# Changing a nanobody against an HTH cro/C1-type protein

The target is an HTH cro/C1-type domain-containing protein, or possibly one domain of it.

Target sequence: MENKHIGSNFDDFLAEEALLEDAMATAMKRVIAWQIEQEMKAQKLSKTAMATKMHTSRAALNRLLDATDTSLTLTTLASAAAALGKRVRVELVV

Starting nanobody: QVQLQESGGGLVQPGGSLRLSCAASGSISSIGLNGWYRQDPGKGRELVALIDMFGIIEYAGSVKGRFTISRDNAKNTVYLEMSSLKPEDTAVYYCNALEVGSGLNLKLFWGQGTQVTVSS

This is the structural model for those sequences.
Amino acid sequence: MENKHIGSNFDDFLAEEALLEDAMATAMKRVIAWQIEQEMKAQKLSKTAMATKMHTSRAALNRLLDATDTSLTLTTLASAAAALGKRVRVELVV
Amino acid sequence: QVQLQESGGGLVQPGGSLRLSCAASGSISSIGLNGWYRQDPGKGRELVALIDMFGIIEYAGSVKGRFTISRDNAKNTVYLEMSSLKPEDTAVYYCNALEVGSGLNLKLFWGQGTQVTVSS
Repeated sequence: MENKHIGSNFDDFLAEEALLEDAMATAMKRVIAWQIEQEMKAQKLSKTAMATKMHTSRAALNRLLDATDTSLTLTTLASAAAALGKRVRVELVV
Repeated sequence: QVQLQESGGGLVQPGGSLRLSCAASGSISSIGLNGWYRQDPGKGRELVALIDMFGIIEYAGSVKGRFTISRDNAKNTVYLEMSSLKPEDTAVYYCNALEVGSGLNLKLFWGQGTQVTVSS
């Protein structure tokens, strides 16, 4: 087991790994946000109607649908799915 | 159901190059995200590179400038071009894919891995 505070090279390695893990989470959230927008279009829901169903503002919905937004949470995604009458289903398949 | 198969691993000298392939087969919808990971003995699995359906690419700092991820949508195949290989790149390399189905269904598939050994 390595000491987490040994030298700058070790600190640089940990920072790079943390950033890469954040990039993976962000990429998955981008895909899910895209799916939500496709489902809104399939149900012919306006952003105003969708925001009302989610009990949120239209501005907050626009941030949810912005692929560059890094603040997206699973709670927000679940709320959006519920407003569409859906559940986010993630299956780990070997 | 999607199955992933890695190929292209092997034994190579330091400074050498390898090209890994990860081919998806079976009943395939859209793939939203592909990643390459590696695992050293005694360590956890680490992300090496990823590419999403929007073309956004990220690399681990340790491989930037040496590795290139790319995707051929017509073949449902993702590649990892590895150059300037070092002994510390020795690992089992795994690919994964996030399949995007209808509705809000997501499936994460993993390959079985391919060994890369960089040794003189």

The starting design lays CDR1 and CDR2 against a helical stretch of the target around M24, R30 and W34. Its CDR3 passes the target's Q35, then pairs backbone to backbone with the target strand from R89 to V93.

All structures and binding outcomes here are computed, not measured. Numbering is sequential along each chain rather than by an antibody scheme. Every change is in the binder and is made on the template, the best design so far.

## L to F at position 33

In CDR1, L33 rests against the target's M24 and A27. Does F enhance predicted affinity?

Prediction: Yes. F33 keeps both contacts and reaches M28, while binder Y37 gains M24 and L50 gains A27. The ring probably covers this nonpolar patch more fully. This design becomes the template.

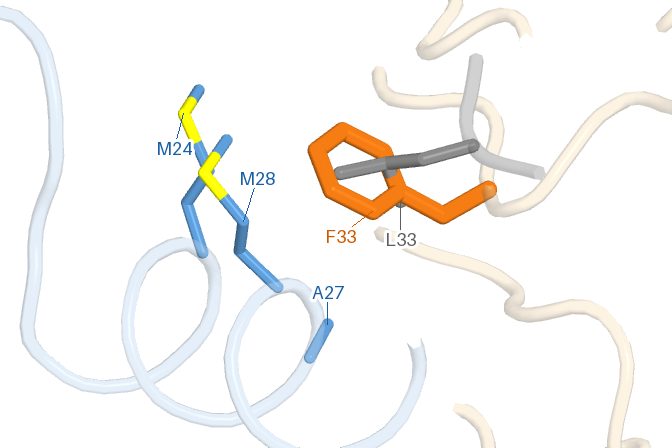
L to F at position 33 beside M24, A27 and M28, with the old side chain gray, the new orange and target residues blue. Throughout, dashed lines are the polar contacts of just the one model drawn; the description keeps to bonds found in a majority of the models.

## L to R at position 98

L98, in CDR3, lies against the target's M28 and V31. How well does the R design bind?

Prediction: Probably far less well. R98 keeps V31 and hydrogen-bonds to Q35 but loses M28. Burying a charge among nonpolar groups likely costs more than the bond repays.

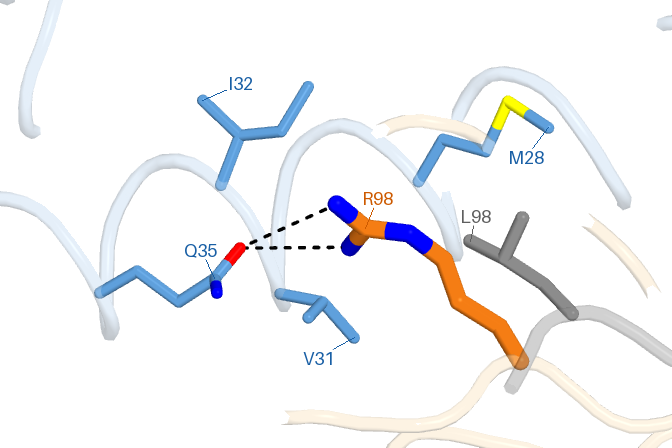
L to R at position 98, with target M28, V31, I32 and Q35.

## F to L at position 109

F109, late in CDR3, touches the target's V93. Is L likely to harm binding?

Prediction: No, likely neutral. L109 still touches V93, so the ring seems dispensable.

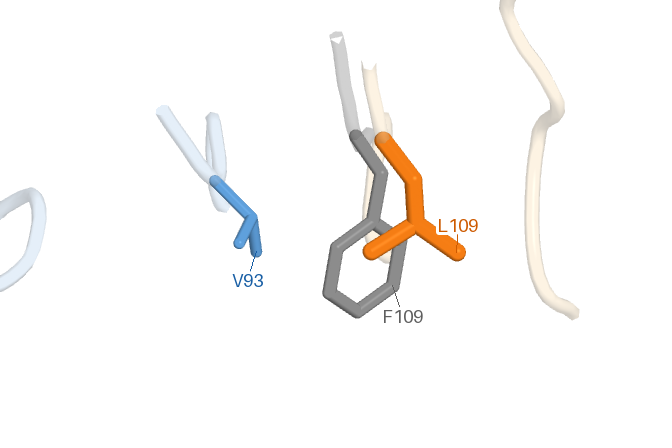
F to L at position 109, with target V93.

## F to Q at position 109

The template retains F109 against the target's V93. Is polar Q harmful or helpful?

Prediction: Roughly neutral. Q109 also meets V93, suggesting that this contact needs little hydrophobic character.

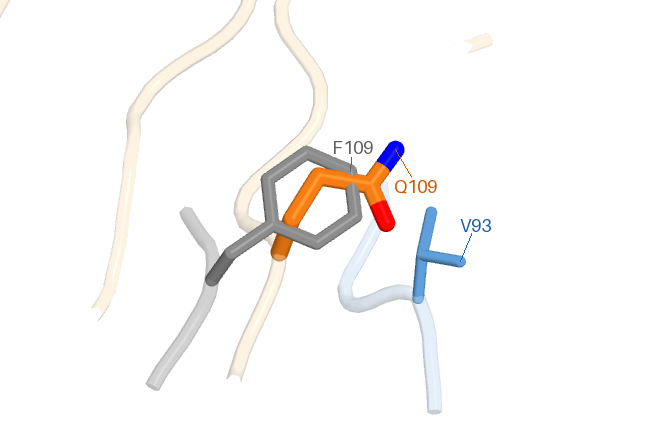
F to Q at position 109, with target V93.

## L to E at position 108

CDR3's L108 contacts the target's L92 and makes backbone hydrogen bonds with E91 and V93. Is the E design a tighter or looser binder in the model?

Prediction: Much looser. E108 keeps L92 and the E91 bond but loses the V93 bond. A negative charge beside nonpolar L92 and acidic E91 may unsettle the strand pairing.

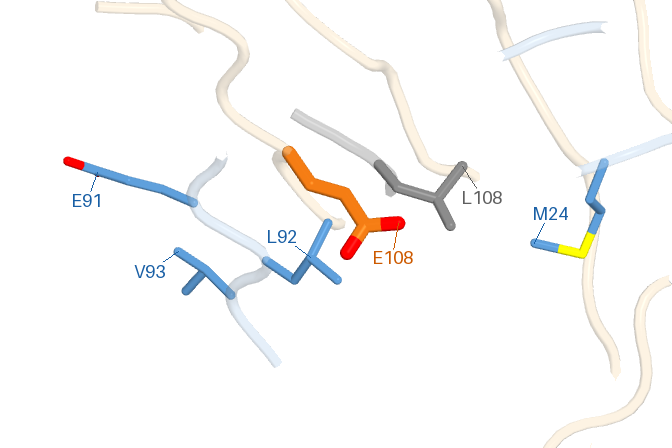
L to E at position 108, with target M24, E91, L92 and V93.

## F to P at position 33, I to V at position 56, N to R at position 105

F33 covers the target's M24, A27 and M28, CDR2's I56 leans on R30, and CDR3's N105 grazes Q35 and R89. Is this design expected to outperform the template?

Prediction: No, it underperforms. P33 trades M28 for V31, and V56 only brushes R30. R105 gains a backbone hydrogen bond to Q35 but brings positive charge near R89. Lost packing or repulsion could each contribute.

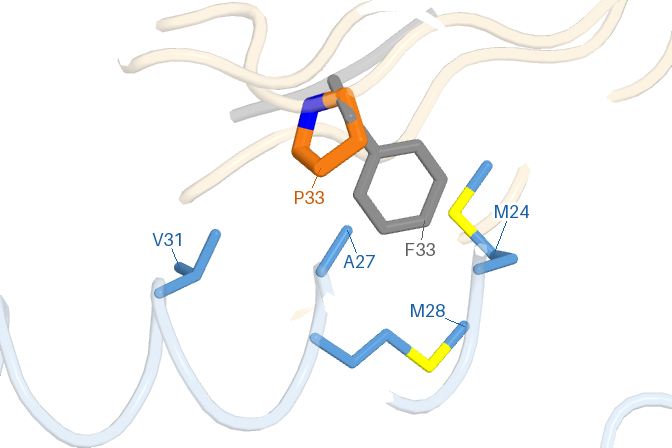
F to P at position 33, with target M24, A27, M28 and V31.

## L to M at position 104

CDR3's L104 nestles among the target's Q35, I36, A81, K86 and V88, its backbone bonded to R89. Does M enhance predicted affinity?

Prediction: No, it is comparable. M104 exchanges A81 for E39 and keeps the rest, apparently filling the site equally well.

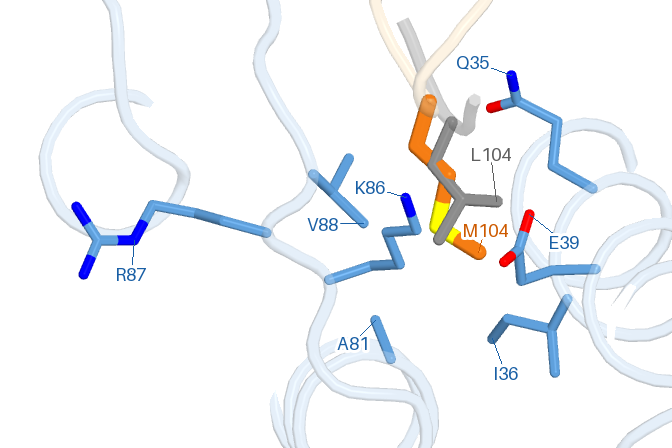
L to M at position 104, with target Q35, I36, E39, A81, K86, R87 and V88.

## F to W at position 54

In CDR2, F54 contacts the target's R30, W34 and A67. How well does the W design bind?

Prediction: Probably about as well. W54 keeps R30 and W34 and swaps A67 for V31, which binder M53 loses. Either ring seems to serve.

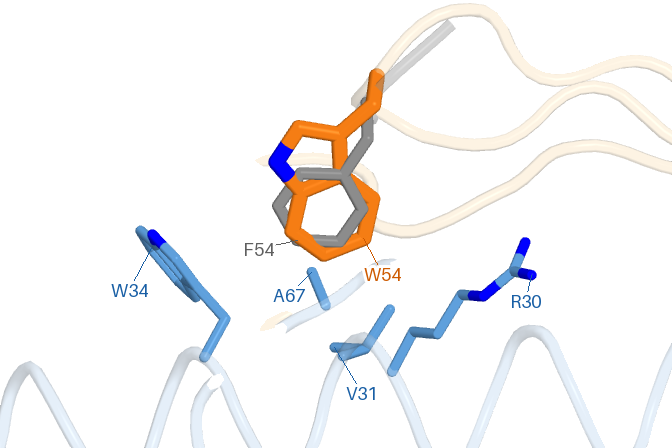
F to W at position 54, with target R30, V31, W34 and A67.

## G to T at position 101

G101, in CDR3, hydrogen-bonds through its backbone to the target's Q35. Is T likely to harm binding?

Prediction: No, likely neutral. The bond persists and the side chain adds no target contact, so glycine appears unnecessary here.

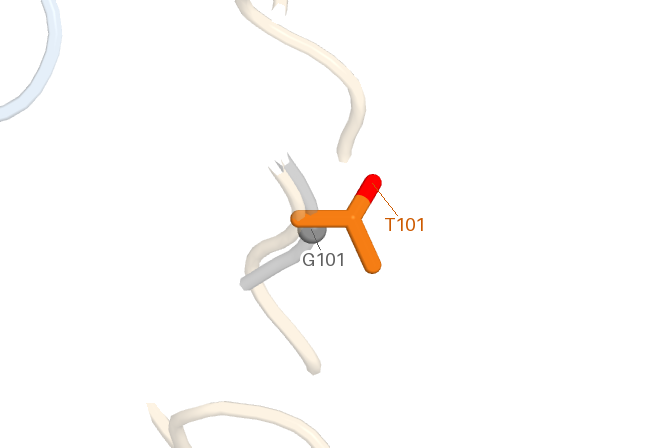
G to T at position 101, with no target residue near enough to draw.

## F to N at position 54

F54 still sits against the target's R30, W34 and A67. Is N harmful or helpful?

Prediction: Harmful. N54 leaves R30 and W34 and only skims A67. A small amide probably cannot replace a ring's broad contact with arginine and tryptophan.

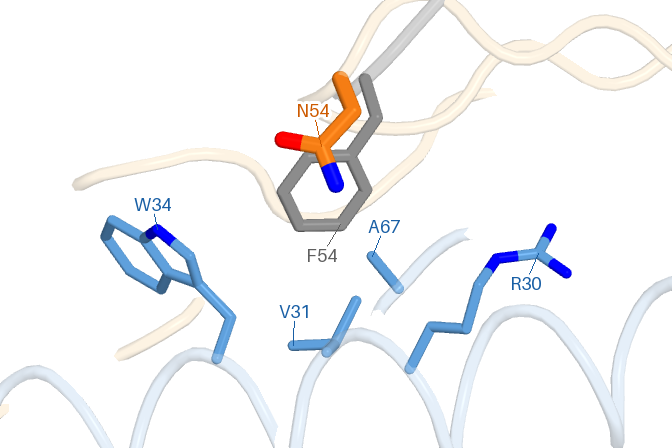
F to N at position 54, with target R30, V31, W34 and A67.

## G to A at position 32, D to E at position 52, F to V at position 109

CDR1's G32 grazes the target's V31, CDR2's D52 forms a salt bridge with R30, and F109 touches V93. Is modelled binding tighter or looser?

Prediction: Much looser. A32 meets V31, E52 keeps the bridge and touches A27, and V109 keeps V93. However, binder L50 shifts from M24 and A27 to A23, and M53 loses V31. Added bulk at 32 or 52 may displace them, though no change is tested alone.

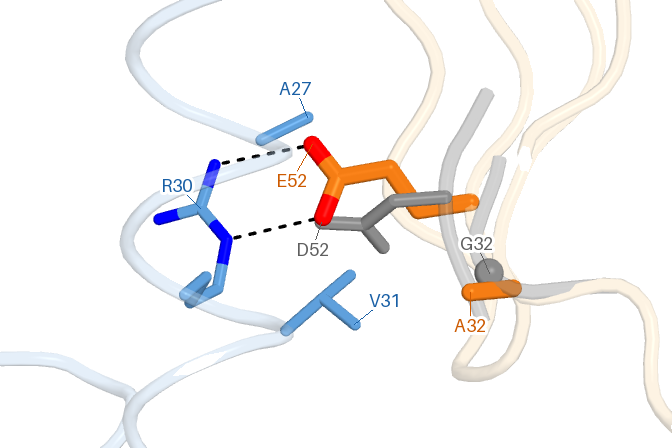
D to E at position 52 and G to A at position 32, with target A27, R30 and V31.

## L to E at position 106

CDR3's L106 contacts the target's I32, Q35 and V90, with backbone bonds to R89 and E91. Is the E design expected to outperform the template?

Prediction: No, it is on par. E106 keeps V90 and the backbone bonds. Its new hydrogen bond to Q35 may offset losing I32.

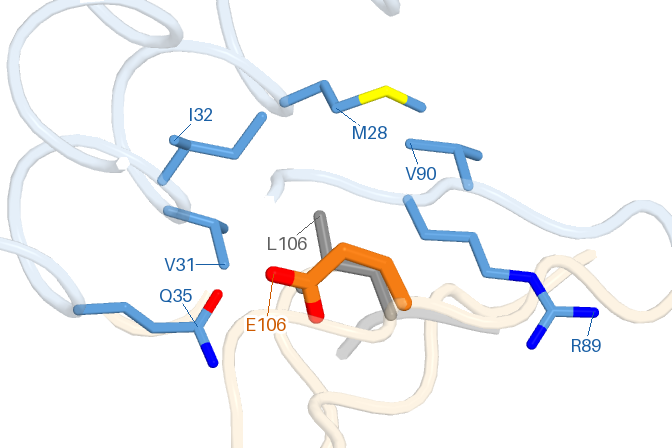
L to E at position 106, with target M28, V31, I32, Q35, R89 and V90.

## F to M at position 33, D to L at position 52, L to N at position 104

F33 covers the target's M24, A27 and M28, D52 pairs with R30, and L104 sits by I36 and V88. Do these changes enhance predicted affinity?

Prediction: No, it is greatly diminished. The binder has no reliable placement, so new contacts cannot be read. Removing a ring, a charge partner and a nonpolar anchor together may be too much.

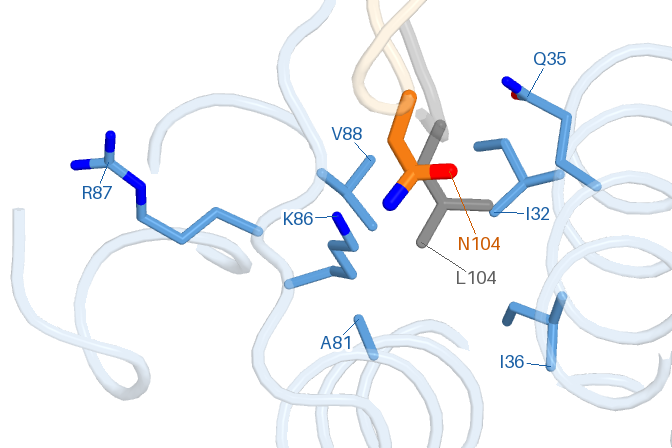
L to N at position 104, with target I32, Q35, I36, A81, K86, R87 and V88.

## K to R at position 107

CDR3's K107 lies against the target's E91 and V93. How well does the R design bind?

Prediction: Probably about as well. R107 keeps V93 and forms a salt bridge with E91, perhaps too exposed to water to add much.

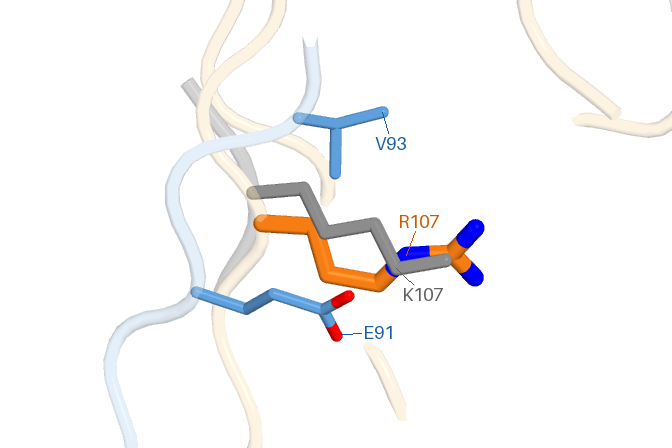
K to R at position 107, with target E91 and V93.

## F to W at position 33

F33 spans the target's M24, A27 and M28. Is W likely to harm binding?

Prediction: Yes, likely harmful. W33 keeps M24 and A27 but misses M28. The larger ring presumably fits less well.

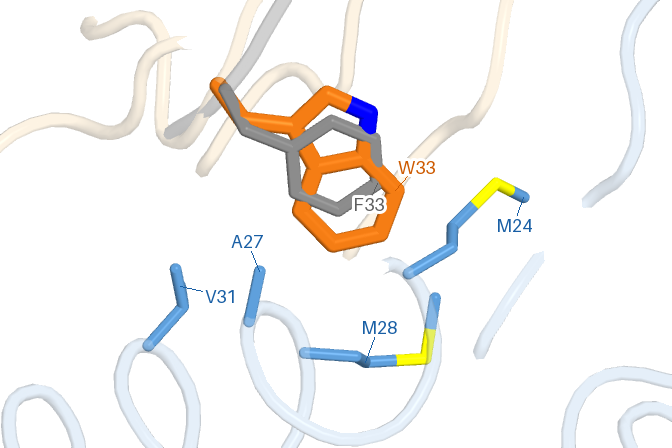
F to W at position 33, with target M24, A27, M28 and V31.

## G to L at position 101

G101 offers the target's Q35 a backbone hydrogen bond. Is L harmful or helpful?

Prediction: Helpful. L101 keeps that bond, and binder N105 gains a backbone bond to Q35. The leucine side chain makes no target contact, so the cause is unclear; it may steady the loop in a way T does not. This design becomes the template.

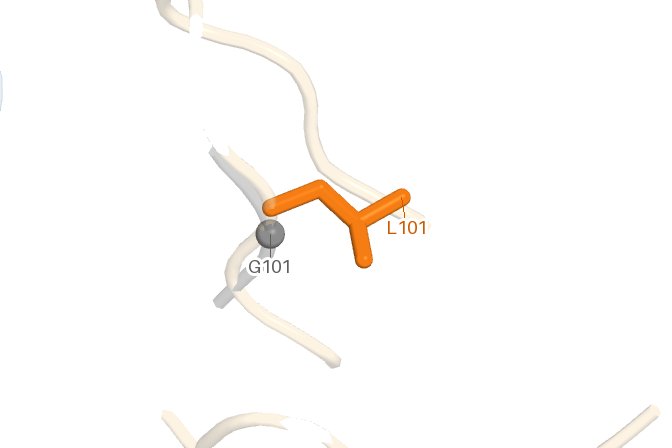
G to L at position 101, with no target residue near enough to draw.

## S to G at position 30, V to A at position 100, L to N at position 106

CDR1's S30 has no lasting target contact. In CDR3, V100 touches the target's Q35, and L106 contacts I32, Q35 and V90. Is modelled binding tighter or looser?

Prediction: Tighter. G30 stays clear of the target, and A100 brushes V31 and Q35. N106 loses I32 but keeps V90 and the strand pairing, adding hydrogen bonds to Q35 and the R89 backbone. These bonds may help, but no single change can take the credit. All three are carried forward.

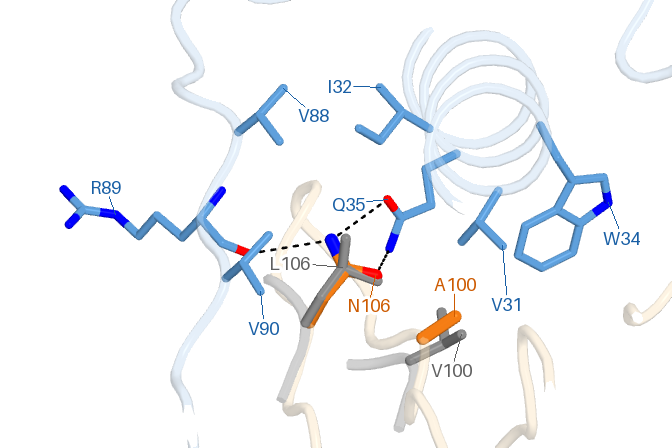
L to N at position 106 and V to A at position 100, with target V31, I32, W34, Q35, V88, R89 and V90.

## What this target wants

The best design is this last one, carrying G30, F33, A100, L101 and N106. It is predicted to bind far better than the start, with a confidently modelled interface.

Final sequence: QVQLQESGGGLVQPGGSLRLSCAASGSISGIGFNGWYRQDPGKGRELVALIDMFGIIEYAGSVKGRFTISRDNAKNTVYLEMSSLKPEDTAVYYCNALEALSGLNNKLFWGQGTQVTVSS

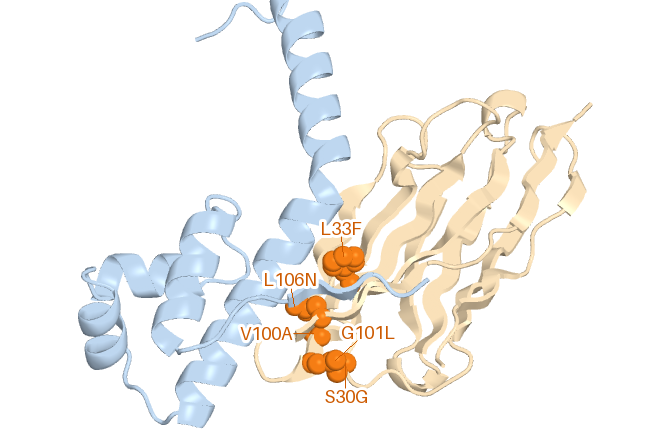
The final complex, with the target pale blue, the binder pale orange and changed side chains as orange spheres.

On the target's helical face, the predictions favor nonpolar side chains that fit closely: F rather than L or W at binder position 33, L at 98 against M28 and V31, and an aromatic ring at 54 against R30 and W34. D52 supplies a salt bridge to R30, though it is never changed alone.

In CDR3, they favor intact backbone pairing with the target's R89, E91 and V93, with L or M at binder position 104 and L at 108. L is preferred at 101, for uncertain reasons. Position 106 accepts polar side chains that bond to the target's Q35, while 107 takes K or R and 109 takes F, L or Q.

The predictions argue against R at 98, E at 108 and N at 54, each of which puts a charged or polar group where a nonpolar one packs against the target.